Side-chain changes in a minibinder against a DUF2703 protein

The target is a DUF2703 domain-containing protein from Nitrospiraceae, and the sequence used may be a single domain of it.

Target sequence: MIIEVFYFDGCPSYPKAVEQVQKVLKEERLDLSIDSVPVETHEEALAHRFLRSPTIRVNGLDIEVQARAREDFGLKCRLYQTGGILVGLPDANLIKESLRESLKE

The site is mostly loop and strand. The target's loops contribute F8, G10, P12, R52, L75 to L79, G84 and G88, its strands Q81 and I85 to V87, and its helices S13 and K16. The binder has 75 residues and meets this surface with helix 2, helix 3 and the loop between them.

Starting binder: GLHITKETKEKVMEIVIENPPEEAFDKVLNLANEIVKEETGGEREEYNQEEIKFVQEIMDLRQEYQEYYEKNIAQ

In silico complex, binder last:
């Protein structure tokens, strides 16, 4: 299982996103490392299909199922919808569900 | 409808100038969410696409202002 966190340099949400994934891994008792992938240019954003920062993938799939068809790539901040508001981080439950789904294979 | 007013742009710039980047991010996002609540009459289970686009546009403006400020002023 591969966990990737894509980001651009200076994204205010990126450090917190890594912390959130680490917290979920600890709670799920998974001893996995996180691969942090910097995206430095718009060309790289297109090549990685980078849906803004942070983007989190488990086994190459975005943790947000609805986002997998999106193509708004760019070196900009990403918004996640949680509890009727928009926030800069994915909810821990979204990360948990993606990890659990990947473990089921 | 939902559009970014001159007053909102000025508030975003003030927040960027007055705060560290992480705090500015959180404050501008809160401002954007509150504008949506005021314009649409309250709590929602889910933002629609127009509302998401509006908030995203404010956050894009914040990023533009932050990058300008850091490049030209905060050196």
């Amino acid at each position: 299982m591969i966990i990737e966190v894509f980001y651009f340099d200076g994204c205010p949400s990126y450090p917190k996103a890594v912390e959130q994934v680490q917290k979920v891994l600890k709670e799920e008792r998974l001893d996995l490392s996180i691969d942090s992938v910097p995206v430095e240019t718009h060309e790289e954003a297109l090549a990685h299909r980078f849906l803004r920062s942070p983007t989190i993938r488990v086994n190459g799939l975005d943790i947000e199922v609805q986002a997998r068809a999106r193509e708004d790539f760019g070196l900009k901040c990403r918004l996640y919808q949680t509890g009727g508001i928009l926030v800069g981080l994915p909810d821990a439950n979204l990360i948990k569900e993606s990890l659990r789904e990947s473990l089921k294979e | 409808g939902l559009h970014i007013t001159k007053e909102t742009k000025e508030k975003v710039m003030e927040i960027v100038i007055e705060n560290p980047p992480e705090e500015a991010f959180d404050k501008v996002l809160n401002l954007a969410n509150e504008i949506v609540k005021e314009e649409t009459g309250g709590e929602r289970e889910e933002y629609n696409q127009e509302e998401i686009k509006f908030v995203q546009e404010i956050m894009d403006l914040r990023q533009e202002y932050q990058e300008y400020y850091e490049k030209n002023i905060a050196q």

Nothing here is measured in a lab: the structures are predictions, and each effect is judged from the computed interface. Every change is in the binder. Each mutant is built on and compared with the working design, meaning the best so far, which stays in place unless a replacement is stated.

The loop mutant E46R/Y47H is neutral in the calculation. R46 only grazes target Q81, against which E46 packs. H47 keeps the tyrosine's backbone hydrogen bond to target Q81 and its contact with L86, and gives up I85 while bonding to the G84 backbone. A smaller, polar ring appears to be tolerated.

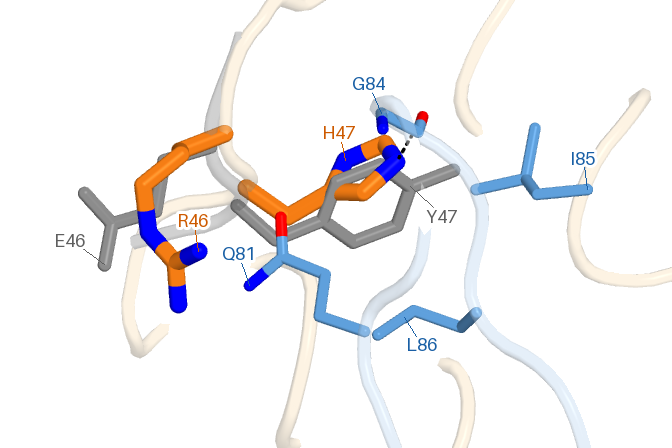
Y47H and E46R beside target Q81, G84, I85 and L86, with old side chains gray, new ones orange and target residues blue. Only one of the repeated predictions is pictured each time, with dashes for its possible hydrogen bonds; the text counts only contacts that most of the models share.

E22F/Y47E/D60N is disfavored by the calculation. In helix 2, F22 trades a salt bridge with target K16 for packing on P12. E47 retains the backbone bond but loses the ring's packing on target G84, I85 and L86. In helix 3, uncharged N60 cannot form the salt bridges to target R52 and K76. Any of these losses could contribute.

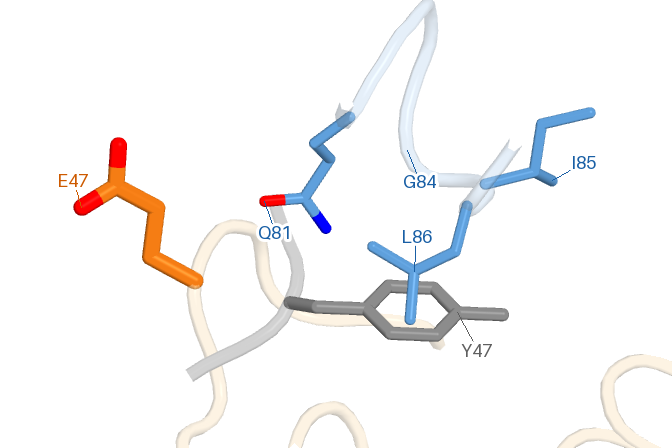
Y47E with target Q81, G84, I85 and L86.

The calculation is indifferent to E45K/E46K/D60E. Both loop positions keep their contacts around target Q81 despite the charge reversals. E60 still bridges target R52 and K76, suggesting that either acidic side chain can reach this basic pair.

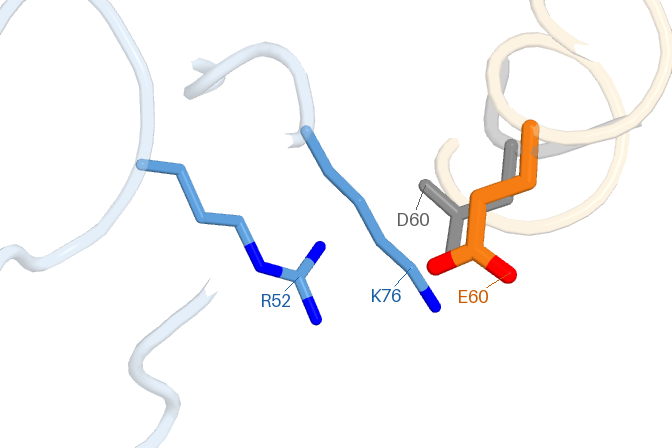
D60E with target R52 and K76.

V55T/M59Y, in helix 3, is strongly disfavored. T55 still packs on target L79 and L86, but brings a hydroxyl to these nonpolar side chains. Y59 keeps the methionine's contact with target L79 and adds C77. Elsewhere, D26 loses its salt bridge to target K16, and Q56 its hydrogen bond to target R52. Added polarity or bulk may disturb the fit.

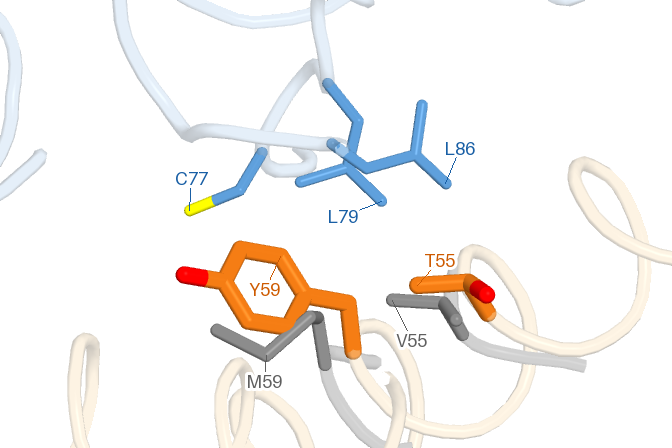
V55T and M59Y with target C77, L79 and L86.

L29A/Q63W is also heavily disfavored, and the complex can no longer be modelled reliably. In the working design, L29 of helix 2 covers target L86 and V87, while Q63 of helix 3 rests on target F8 and hydrogen bonds to the L75 and C77 backbone. Alanine probably leaves a gap, and tryptophan cannot reproduce the amide's bonding, but the two effects are not separated.

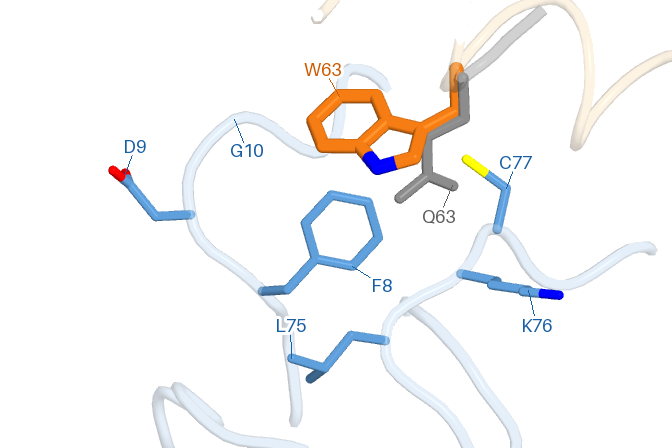
Q63W near target F8, L75, K76 and C77.

The calculation favors R44K/Y47F, which becomes the working design. Loop residue 44 only brushes target G84 in either form. F47 keeps all the tyrosine's contacts and adds packing on target Q81, while Q63 gains contact with target K76 and M59 loosens from target L79. A ring without a hydroxyl may suit this largely nonpolar patch, although neither change is tested alone.

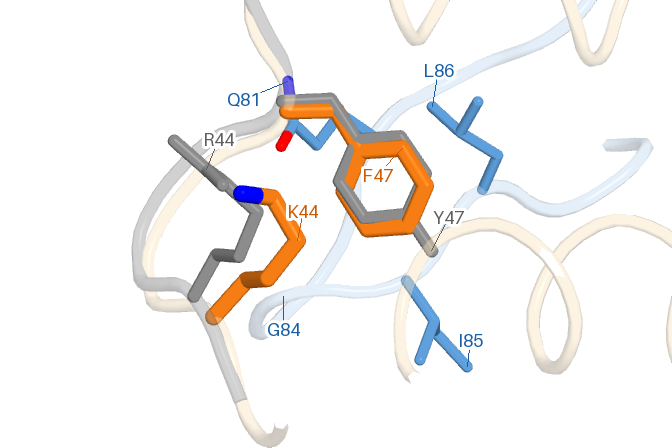
Y47F and R44K with target Q81, G84, I85 and L86.

E22R/E46L/Q56E makes no clear difference. R22 puts a positive charge near target K16, and loop residue L46 packs on target Q81. In helix 3, E56 stays on target L79, but loses the hydrogen bonds to R52 and the C77 backbone and approaches the acidic D72. The contacts do not explain why two like-charge pairings cost so little.

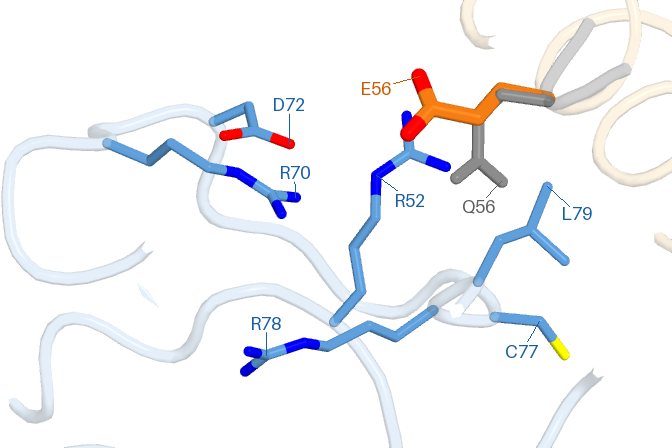
Q56E among target R52, D72, C77 and L79.

F25R/D60P is strongly disfavored by the calculation, which finds no dependable binding arrangement. F25, in helix 2, normally lies against target P12, C77 and G88, a patch that offers arginine no compensating charge. Proline removes the salt bridge from D60 to target R52 and may distort helix 3. Either change could be responsible.

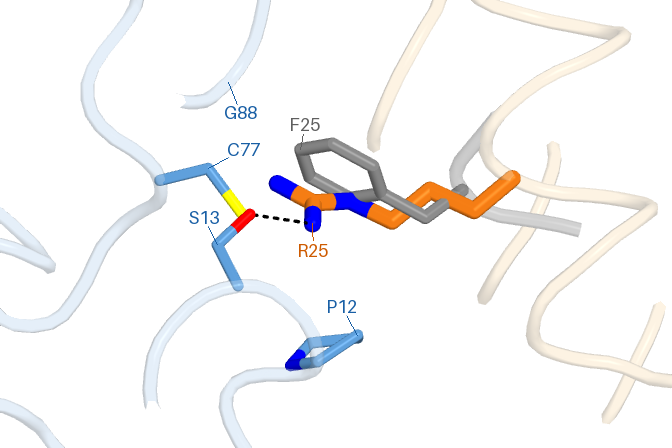
F25R with target P12, S13, C77 and G88.

T8I/K9Q/Y65L comes out level with the working design. Positions 8 and 9 in helix 1 and 65 in helix 3 make no lasting contact with the target before or after, which fits the outcome.

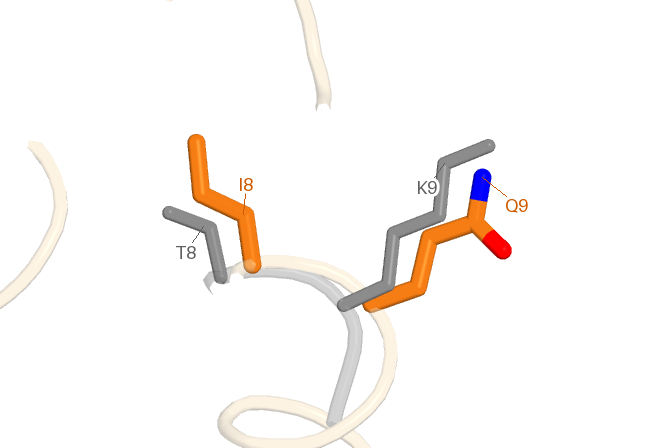
T8I and K9Q, with no target residue close enough to be drawn.

K44R/D60L/R62K is disfavored. Position 44 in the loop and position 62 in helix 3 remain basic and at the margin of the interface. L60 loses the aspartate's contacts with target R52 and K76, and Q56 loses its hydrogen bonds to target R52 and C77. Removing the acid is the likeliest cause, since leucine cannot pair with either basic residue.

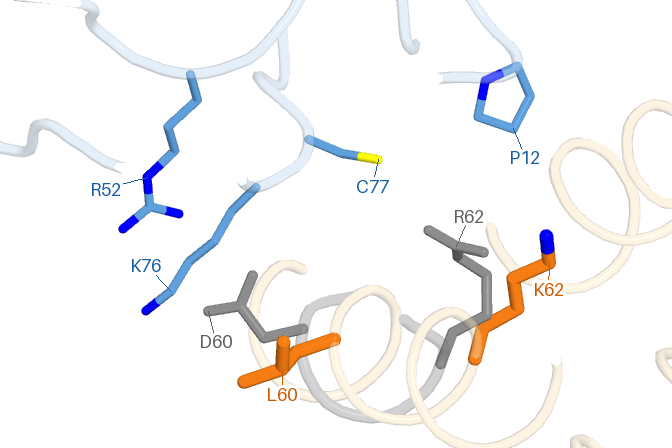
D60L and R62K with target P12, R52, K76 and C77.

The calculation disfavors P21Q/E22L/V55N. In helix 2, Q21 bonds to the backbone of target G10 and packs on P12, which the proline only skims, and L22 touches target P12 as well as K16. N55, however, keeps only target L86 of the valine's two leucine partners. As with threonine, a polar group at 55 may be poorly suited to these neighbors.

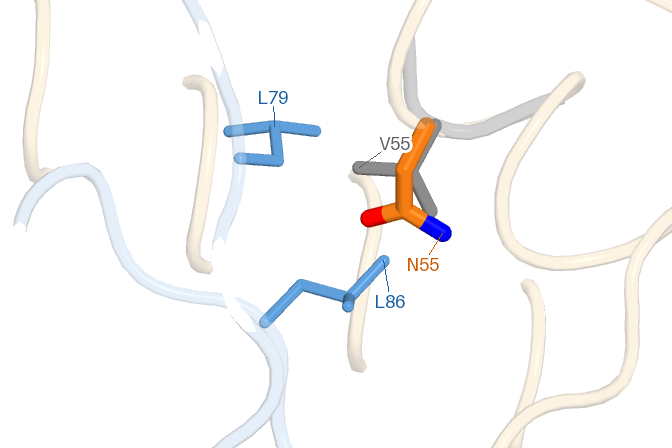
V55N with target L79 and L86.

P21K/F47L has a neutral outcome. K21 makes the same new contacts with target G10 and P12 as glutamine does. L47 loses target I85 but holds Q81, G84 and L86, and E45 gains a backbone bond to target G84. Gains and losses may cancel, or all may be minor.

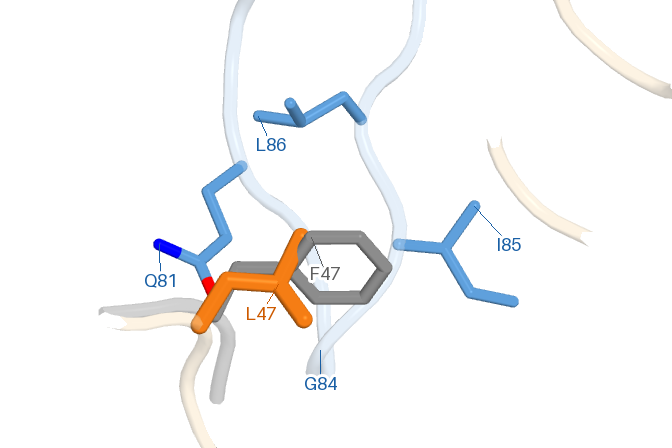
F47L with target Q81, G84, I85 and L86.

V12I/P21K/R62W is favored by the calculation, and all three changes enter the working design. Binder residue 12, in helix 1, stays clear of the target. K21 again bonds to the target G10 backbone and packs on P12. W62 also packs on target P12, whereas the arginine only grazes C77. Covering the proline with a broad aromatic ring is a plausible gain, especially as P21K brings no advantage in the preceding mutant, but R62W is not isolated.

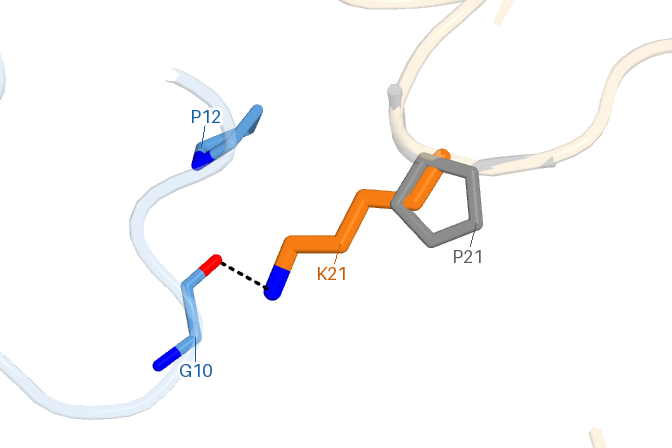
P21K with target G10 and P12.

F47L/Y65M is neither favored nor disfavored. This time L47 preserves all the phenylalanine's contacts, from target Q81 to L86, and M65 remains off the interface. Position 47 does not seem to require an aromatic ring.

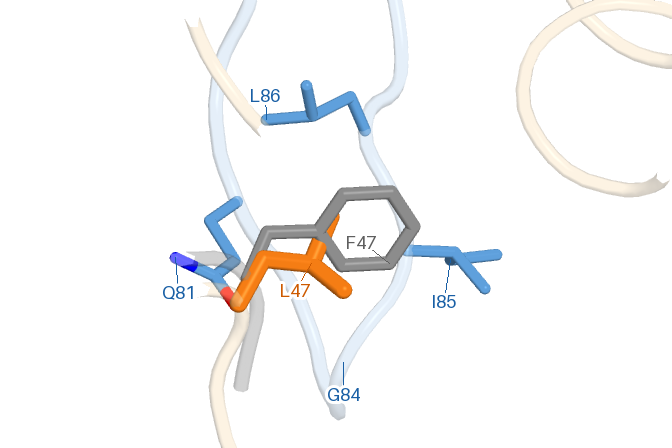
F47L against target Q81, G84, I85 and L86.

N33F/F47S/Q56E is disfavored by a wide margin. In helix 2, F33 packs on target I85 and L86 but forfeits the asparagine's hydrogen bond to the L86 backbone. S47 keeps only its backbone bond to target Q81. E56 trades contacts with target R52 and C77 for a salt bridge to R70, again near D72. Since an earlier mutant tolerates Q56E, the losses at 33 and 47 are the stronger suspects.

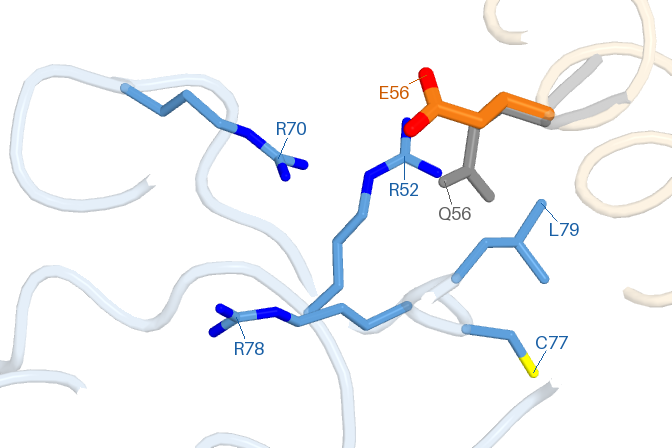
Q56E among target R52, R70, C77 and L79.

The calculation treats E45P/E64D as neutral. P45 stays at the fringe of target Q81 and G84. In helix 3, D64 forms a salt bridge with target K76 that E64 lacks, while D60 loses its own, so the lysine appears simply to switch partners.

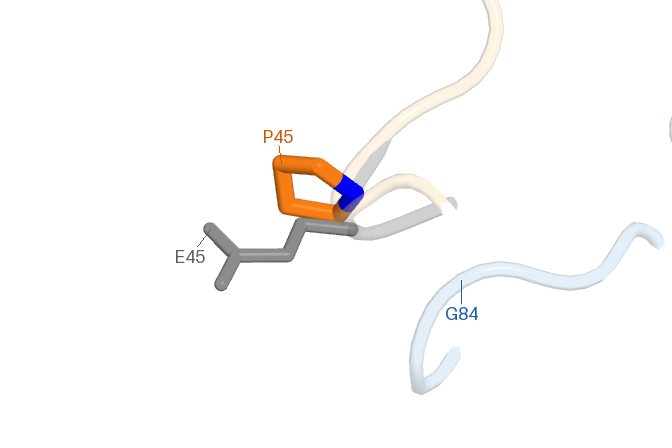
E45P beside target G84.

E45Q/F47Y/M59T is disfavored. Q45 and T59 touch the target as lightly as their predecessors, and Y47 has the same partners as phenylalanine, although K21 slips off target P12. The contacts explain little. The result agrees with a preference for phenylalanine over tyrosine, but threonine, which is less suited to helices than methionine, could also contribute.

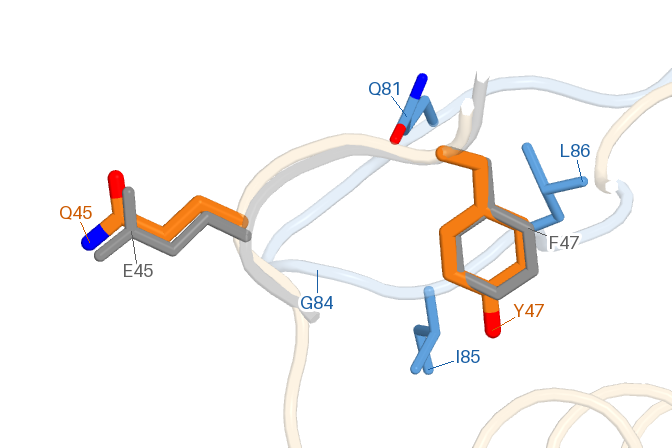
F47Y and E45Q with target Q81, G84, I85 and L86.

The best design overall carries V12I/P21K/R44K/Y47F/R62W. The calculation favors it over the starting binder and predicts its interface with confidence.

Final binder: GLHITKETKEKIMEIVIENPKEEAFDKVLNLANEIVKEETGGEKEEFNQEEIKFVQEIMDLWQEYQEYYEKNIAQ

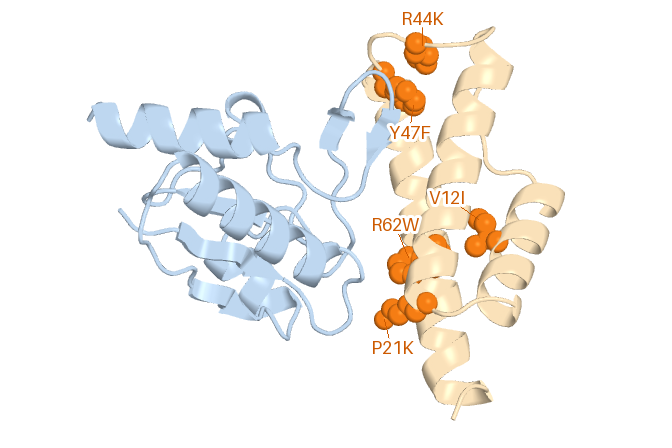
The final complex, with the target pale blue, the binder pale orange and side chains that differ from the start as orange spheres.

Because every mutant combines changes, the preferences at single positions are inferences. The predictions favor nonpolar cover for the target's L79, L86 and V87, supplied by binder L29, I52 and V55 together with phenylalanine or leucine at 47. Around target P12 they favor F25 and the combination of K21 with W62. The favored designs also keep the amides N33 and Q63, which bond to exposed target backbone, and an acid at 60 facing target R52 and K76. Binder E22 and D26 pair with target K16, although that pairing seems less essential, and positions 45 and 46 accept varied side chains.

The changes to avoid are those that recur or stand out in disfavored mutants: a polar residue at 55, serine or glutamate at 47, and loss of the acid at 60. Arginine at 25, alanine at 29, tyrosine or threonine at 59, and bulky rings at 33 or 63 are also suspect, though each appears only once.